Q: What surface of the target does the binder cover, and what are the starting sequences?

A: It covers a mostly helical face of a Gag-pol polyprotein from Sesamum, possibly a single domain of it. The face is largely hydrophobic, with acidic side chains along one side. Every structure and binding effect described here is a computed prediction, not a measurement.

Target: METNKFNGTNYHDWLRNLRILLDFKNQGYVLDKPLPETLPEGSSPEEHLTFEKWHEDNCKVRSIILASMTNEIQKQYDRLEDVPSIMLRMKDVYVVPDRHIRYAATKVFFETKMAEGSSVQIHGVKMLSLVEKLEDLKVGLNNDTYIDVILQSLPILRPIYC

Starting minibinder: DDDDEEEREKLVKKLLSILKRAFKETGASKNVQEAMMKSFIRKLKKPPLSPKGLIKIIIEFAAAYEKLLKAKEAKEAAKAQ

Predicted starting complex, target first:
């Protein structure tokens, strides 16, 4: 079995390979569903077996996940017993910042208006800088959107644009 | 490349409509309006129309429009004295 160690920079590739492995083992559901802590009163024998299998699968998947990490990263997660909690913590550390950065840059672009006392040229430089940032982040806005936002950011043009 | 050309033509038509209305509002002479329109039509027809190039053209237009509006307002203020 080829090693796919998570090293902090390869979350998406690591997760893809992990899902392939777990799906082959019929254990992929453990990544996505909260681990049940208790069975409802009056549960059937079949529900008891499913509950026990779920907890057994969680233990095995947890071991697979931890073993697939570098030793330094493994220590950050070895106190978490349920796989969904491990996955949530990893997403908070390694995934959410990239989406937040794109969202924040997009929000600034849409909300930026020409400052009182500024000039069109100064404002233009600012808007070009914001567009360059959106292009670098690969947000994917089209030219029609760029036109609309730039025109609405200029008070003297906003009434004519509509 | 057909879809790109159609999208480009749609963008140019939208911008030229806005430019035409804006220059009318300035009160500039017909000769000035025609010269400005001819200049911006030429710029908008040059390929490729990158996002940065498009924005530079829009800002240049907005600066020209602002200058013409300020000149109109200055003339009107001078007459009021």
């Amino acid at each position: 079995m080829e090693t796919n160690k998570f090293n902090g920079t390869n979350y998406h590739d690591w997760l893809r390979n992990l899902r392939i492995l777990l799906d082959f083992k019929n254990q992929g559901y453990v990544l996505d569903k909260p681990l049940p802590e208790t069975l409802p009163e009056g549960s059937s024998p079949e529900e008891h077996l499913t509950f026990e299998k779920w907890h057994e699968d969680n233990c095995k998947v947890r071991s697979i996940i931890l073993a697939s990490m570098t030793n330094e990263i493994q220590k950050q997660y070895d106190r978490l017993e349920d796989v969904p909690s491990i996955m949530l913590r990893m997403k908070d550390v390694y995934v959410v910042p990239d989406r937040h950065i794109r969202y924040a840059a997009t929000k600034v672009f849409f909300e930026t208006k020409m400052a009182e006392g500024s000039s069109v040229q100064i404002h233009g430089v600012k808007m070009l800088s914001l567009v360059e940032k959106l292009e670098d982040l690969k947000v994917g806005l089209n030219n029609d959107t760029y036109i609309d936002v730039i025109l609405q950011s200029l008070p003297i043009l906003r009434p004519i644009y509509c | 490349d057909d879809d790109d050309e159609e999208e480009r033509e749609k963008l140019v038509k939208k911008l030229l409509s806005i430019l035409k209305r804006a220059f009318k509002e300035t009160g500039a002479s017909k000769n000035v309006q025609e010269a400005m329109m001819k200049s911006f039509i030429r710029k908008l027809k040059k390929p490729p129309l990158s996002p940065k190039g498009l924005i530079k053209i829009i800002i240049e237009f907005a600066a020209a429009y602002e200058k013409l509006l300020k000149a109109k307002e200055a003339k009107e203020a001078a007459k009021a004295q």

The binder uses its first and third helices and a loop. Residues numbered up to 81 here are the binder's, and higher numbers are the target's. Each trial is compared with the reference, the best design so far.

Q: What does Leu54Lys, in the third helix, do?

A: The modelled interface deteriorates. Leu54 rests against the target's Asn143 and Ile147, whereas lysine only grazes Asn143. Binder Leu15 also loses Ile147, and Lys14 loses its salt bridge to Asp144. A charged side chain seems a poor cover for the hydrophobic Ile147.

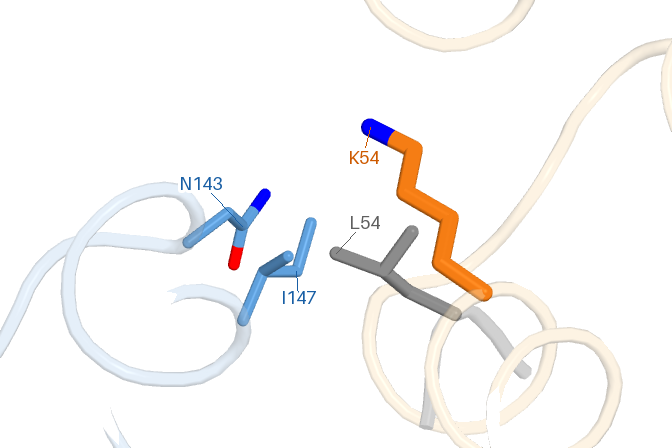
Leu54Lys beside target Asn143 and Ile147, with the old side chain gray, the new one orange and target residues blue. Only one of the repeated predictions is pictured each time, with dashes for its possible hydrogen bonds; only those that persist from model to model count as bonds in the text.

Q: And Lys14Glu, in the first helix, with Glu66Asp in the third?

A: The pair scores below the reference. Lys14 forms salt bridges with the target's Asp144 and Asp148, and glutamate replaces them with a like charge near Asp144. Asp66 keeps target Ile156 but loses Val120. Repulsion is a plausible cause, though neither mutation is tested alone.

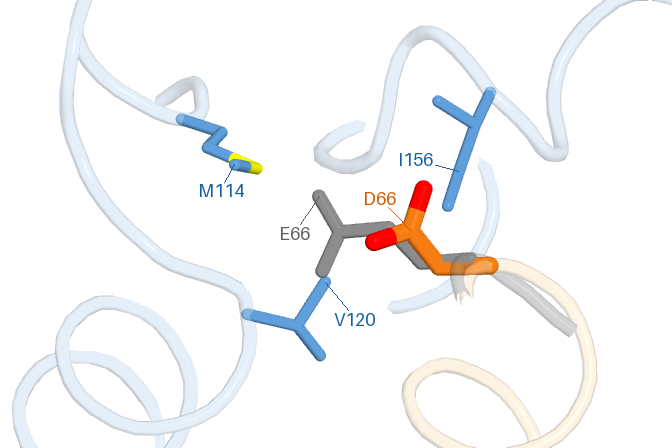
Glu66Asp with target Met114, Val120 and Ile156.

Q: How does Lys56Asn fare in the third helix?

A: It scores level with the reference, which stays. Lysine lies against the target's Leu128, and the shorter asparagine hardly reaches it, so that contact appears dispensable.

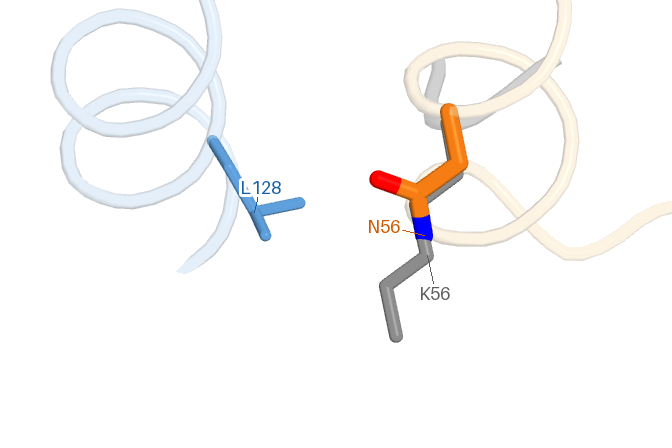
Lys56Asn next to target Leu128.

Q: What about Leu11Met, in the first helix?

A: The modelled interface is essentially unchanged. Methionine keeps leucine's contacts with target Asn143 and Ile147 but not Asp144, and binder Lys14 loses its salt bridge to Asp144. The site seems to tolerate either hydrophobic side chain, and leucine stays.

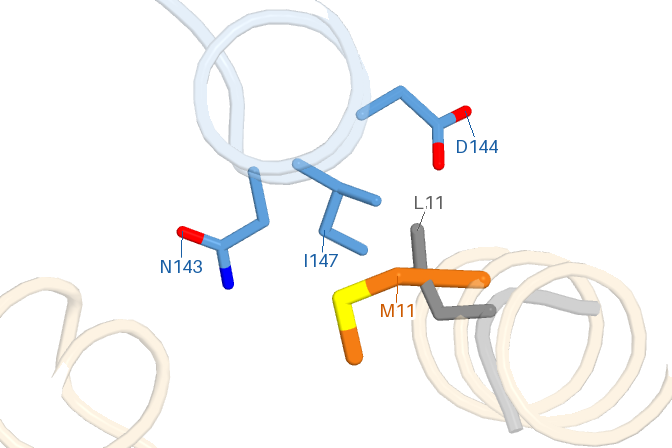
Leu11Met with target Asn143, Asp144 and Ile147.

Q: What follows from Ala62Trp with Tyr65Met, both in the third helix?

A: Together they score below the reference. Tryptophan presses on target Val120, Leu151, Leu154 and Leu157, where alanine has only glancing contacts. But Met65 holds none of tyrosine's contacts with Ile156, Leu157 and Ile160, and binder Phe61 loses Leu157. The added bulk may displace its neighbours, or the tyrosine may be missed.

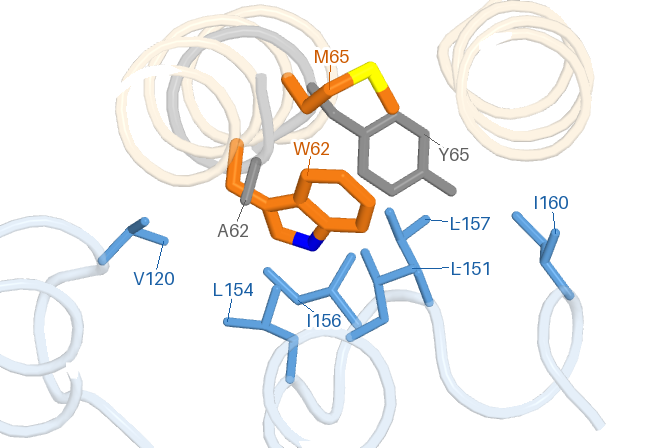
Ala62Trp and Tyr65Met among target Val120, Leu151, Leu154, Ile156, Leu157 and Ile160.

Q: What does Glu66Leu do?

A: It makes no real difference to the modelled interface and is not kept. Leucine retains target Ile156 and gives up Val120, which binder Ile59 picks up. Binder Arg21 loses its hydrogen bond to the backbone of Ile160 but gains contact with Cys162. These exchanges may cancel out.

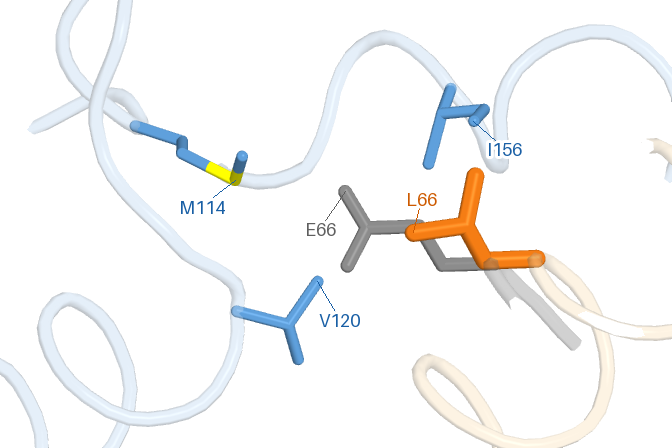
Glu66Leu with target Met114, Val120 and Ile156.

Q: And Tyr65Trp?

A: The design scores below the reference. Tryptophan touches the same target residues as tyrosine, Ile156, Leu157 and Ile160, so the contacts do not explain the drop. The larger ring may fit this patch less comfortably.

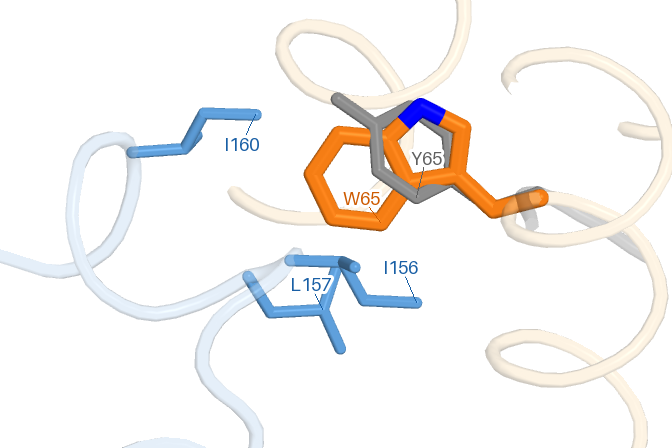
Tyr65Trp against target Ile156, Leu157 and Ile160.

Q: How does Lys10Arg, in the first helix, turn out?

A: The modelled interface improves, and this design becomes the reference. Lys10 has no lasting contact with the target, while arginine forms a salt bridge with Asp144. Its long side chain and broad charged tip probably reach the carboxylate more readily.

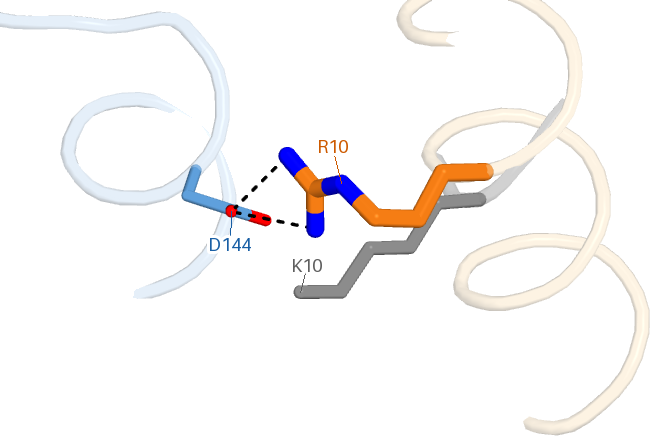
Lys10Arg near target Asp144.

Q: What happens with Leu15Asn in the first helix and Ala62Thr in the third?

A: The design scores far below the reference. Leu15 sits against target Ile147, whereas asparagine merely brushes Leu151. Thr62 settles against Val120. Both mutations bring polar groups into hydrophobic surroundings, which could be costly, but their effects cannot be separated.

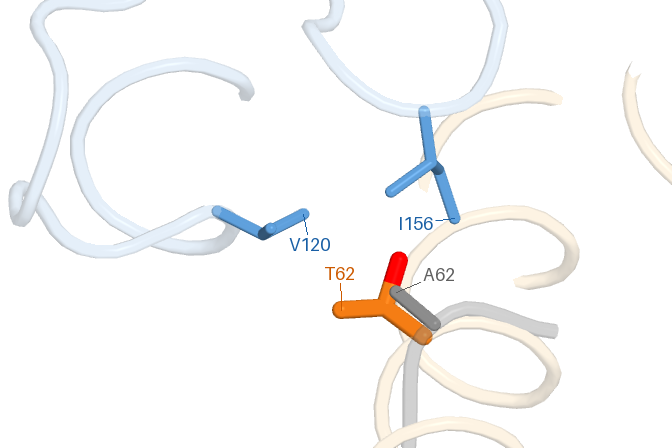
Ala62Thr with target Val120 and Ile156, the old binder laid onto the new pose.

Q: What about Lys14Arg?

A: It scores about even with the reference and is not adopted. Arginine makes the same salt bridges as lysine, to target Asp144 and Asp148, while binder Ile18 loses Tyr161. Either positive side chain seems adequate in this design.

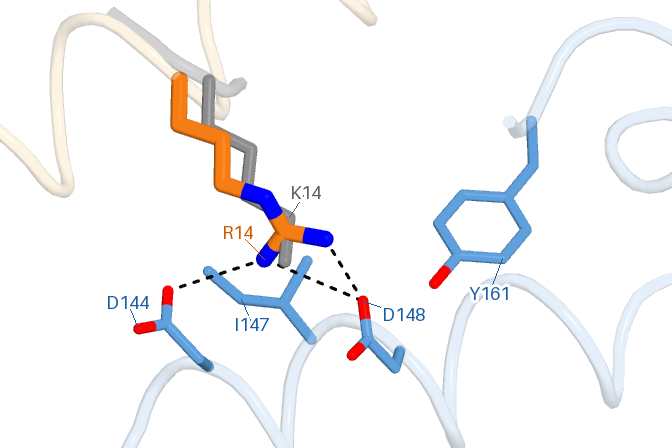
Lys14Arg with target Asp144, Ile147, Asp148 and Tyr161.

Q: And Ile18Val, in the first helix, with Lys56Arg?

A: The modelled interface holds steady, and the reference stays. The smaller valine only skims target Tyr161, which isoleucine contacts properly. Arg56 lies on Leu128 as lysine does, and binder Lys52 loses its salt bridge to Glu132. Neither lost contact appears essential here.

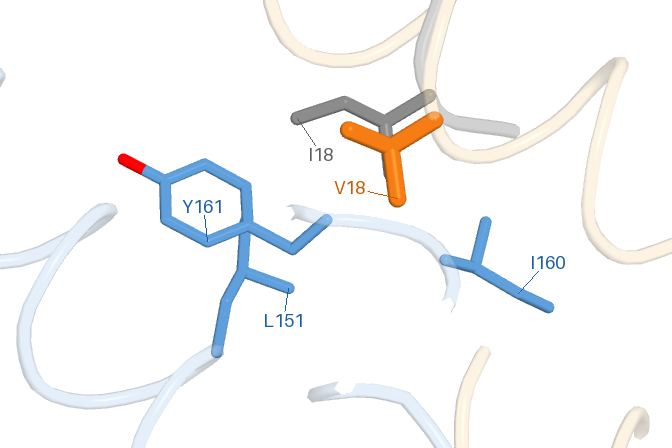
Ile18Val near target Leu151, Ile160 and Tyr161.

Q: What comes of Ile55Val with Glu66Leu, both in the third helix?

A: The pair scores above the reference and is carried forward. Valine keeps isoleucine's contacts with target Leu128, Val131 and Ile150, and trades Tyr146 for Met127. Leu66 again keeps Ile156 and drops Val120. Elsewhere, binder Ile18 gains Ile160, Lys52 gains Leu128 and Ile58 gains Leu151.

The smaller valine may let the helix settle more closely. Glu66Leu alone is neutral in an earlier design, which points toward Val55, but the gain could require both.

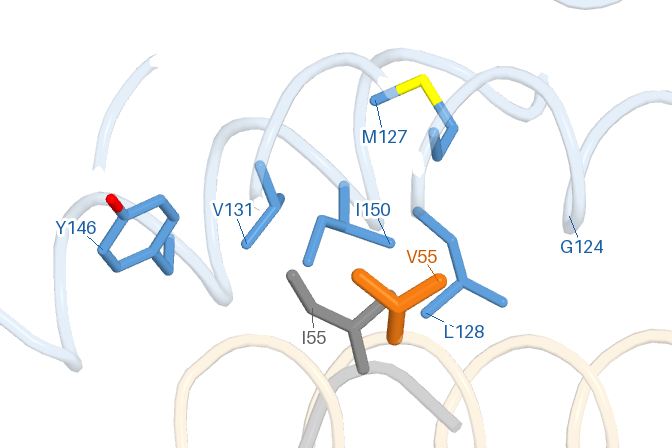
Ile55Val among target Gly124, Met127, Leu128, Val131, Tyr146 and Ile150.

Q: What does Lys14Arg do on this reference?

A: Here the modelled interface improves, and the mutation is kept. Arginine preserves the salt bridges to target Asp144 and Asp148 and also lies against Ile147, although binder Leu11 loses Ile147 and Glu7 loses a hydrogen bond to Asn143. The same mutation is neutral before Val55 and Leu66 are present, so its value seems to depend on the surrounding fit.

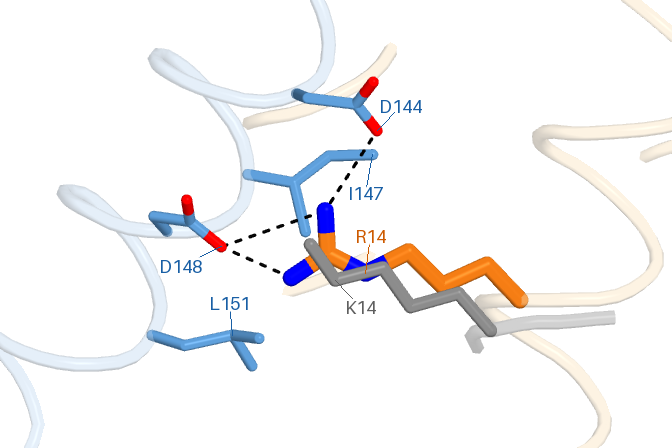
Lys14Arg with target Asp144, Ile147, Asp148 and Leu151.

Q: How about Ser17Gly, in the first helix?

A: It scores much the same as the reference. Neither residue makes a persistent contact with the target. Glycine tends to loosen helices, but no cost shows here, and serine stays.

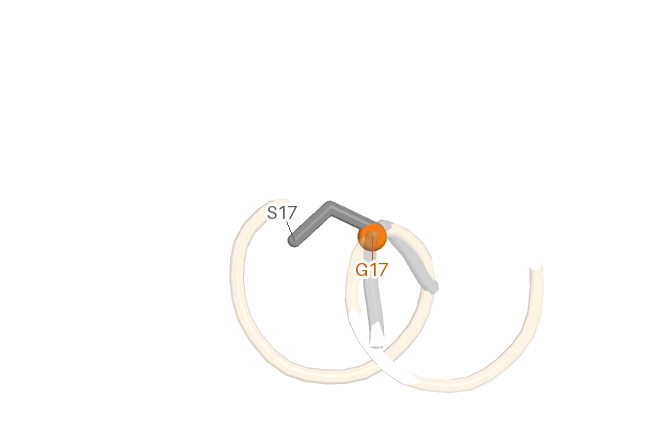
Ser17Gly, with no target residue close enough to be drawn.

Q: And Glu9Ala, in the same helix?

A: The modelled interface is no better or worse, so glutamate stays. Neither side chain engages the target, which probably explains why removing the charge matters so little.

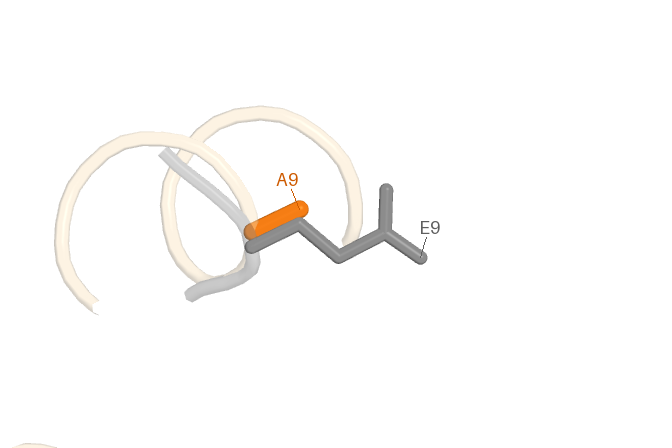
Glu9Ala, with no target residue near enough to show.

Q: What about Glu25Leu in the first helix with Ile58Val in the third?

A: The modelled interface deteriorates. Leu25 adds target Pro159 to glutamate's contact with Ile160, and the backbone hydrogen bond from binder Arg21 shifts from Ile160 to Pro159. Val58 keeps Ile150 and Leu151 but no longer reaches Ile147. Thinner packing at the centre could be responsible, though neither mutation is isolated.

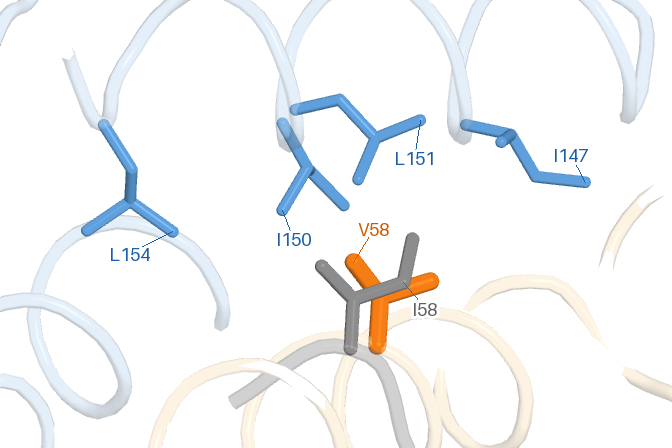
Ile58Val with target Ile147, Ile150, Leu151 and Leu154.

Q: How do Leu15Met and Ile59Leu, in the first and third helices, fare together?

A: They score above the reference, and both are carried forward. Leu59 stays over target Gly124 and exchanges isoleucine's contact with Val120 for Leu128 and Ile150. Met15 gives up leucine's contact with Ile147 and has no regular target partner. Binder Glu7 regains its hydrogen bond to Asn143, and Val55 swaps Met127 for Tyr146.

Leucine branches farther from the backbone than isoleucine and may suit the space beside Gly124, but the credit belongs to the pair.

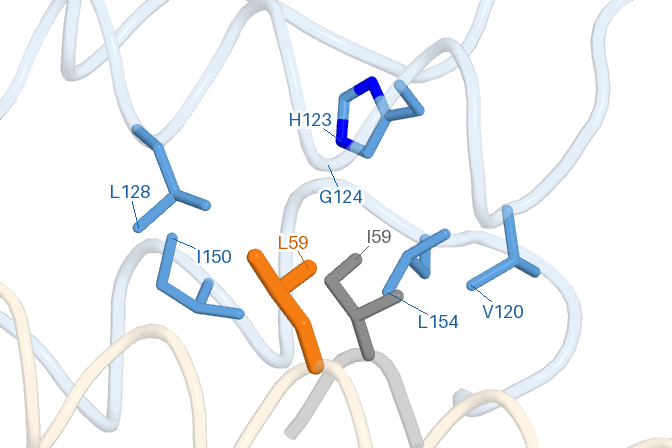
Ile59Leu among target Val120, His123, Gly124, Leu128, Ile150 and Leu154.

Q: What does Ala63Asp with Tyr65Leu do in the third helix?

A: The combination scores below the reference and is dropped. Aspartate rests on target Val120, which alanine scarcely meets, putting a charge against a hydrophobic side chain. Leu65 keeps tyrosine's contacts with Leu157 and Ile160, but binder Arg21 loses its packing on Ile160, Glu25 loses Pro159 and Leu54 loses Ile147. Either the new charge or the missing ring could be the cause.

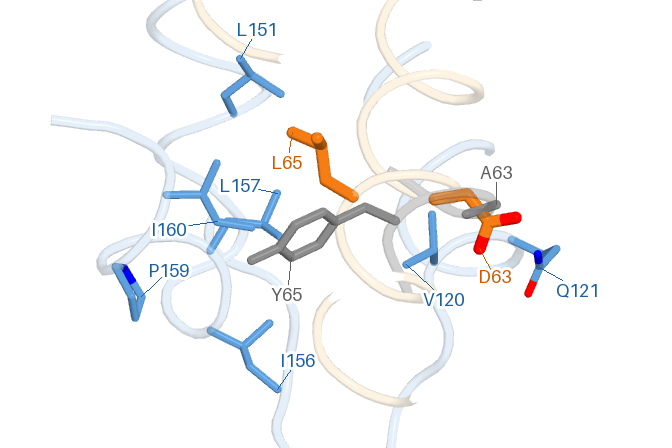
Tyr65Leu and Ala63Asp with target Val120, Gln121, Leu151, Ile156, Leu157, Pro159 and Ile160.

Q: Which design is best overall?

A: The one carrying Lys10Arg, Lys14Arg, Leu15Met, Ile55Val, Ile59Leu and Glu66Leu. It scores far above the starting design, and its interface is predicted with confidence.

Final minibinder: DDDDEEERERLVKRMLSILKRAFKETGASKNVQEAMMKSFIRKLKKPPLSPKGLVKIILEFAAAYLKLLKAKEAKEAAKAQ

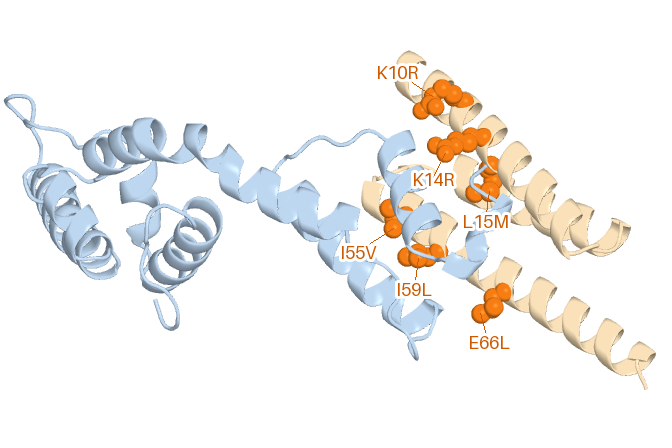
The whole final complex, with the target pale blue, the binder pale orange and side chains that differ from the start as orange spheres.

Q: What does this target want from a binder?

A: The predictions favor a hydrophobic centre on the third helix. Binder Leu54 and Ile58 cover target Ile147, while Val55 and Leu59 meet Leu128 and Ile150. Medium aliphatic side chains suit these positions, with shape apparently mattering as much as size. Farther along, Phe61 and Tyr65 cover the patch around Leu151, Leu157 and Ile160, and every design that replaces Tyr65 scores lower.

On the first helix, they favor positive charge facing target Asp144 and Asp148, best supplied by arginine at binder positions 10 and 14 in the final setting. Binder positions 9, 17 and 56 tolerate the substitutions tried.

They disfavor lysine at binder position 54 and tryptophan at 65. On the weaker evidence of paired mutations, they also argue against an acid at 14 or 63, polar residues at 15 and 62, great bulk at 62 and a smaller side chain at 58.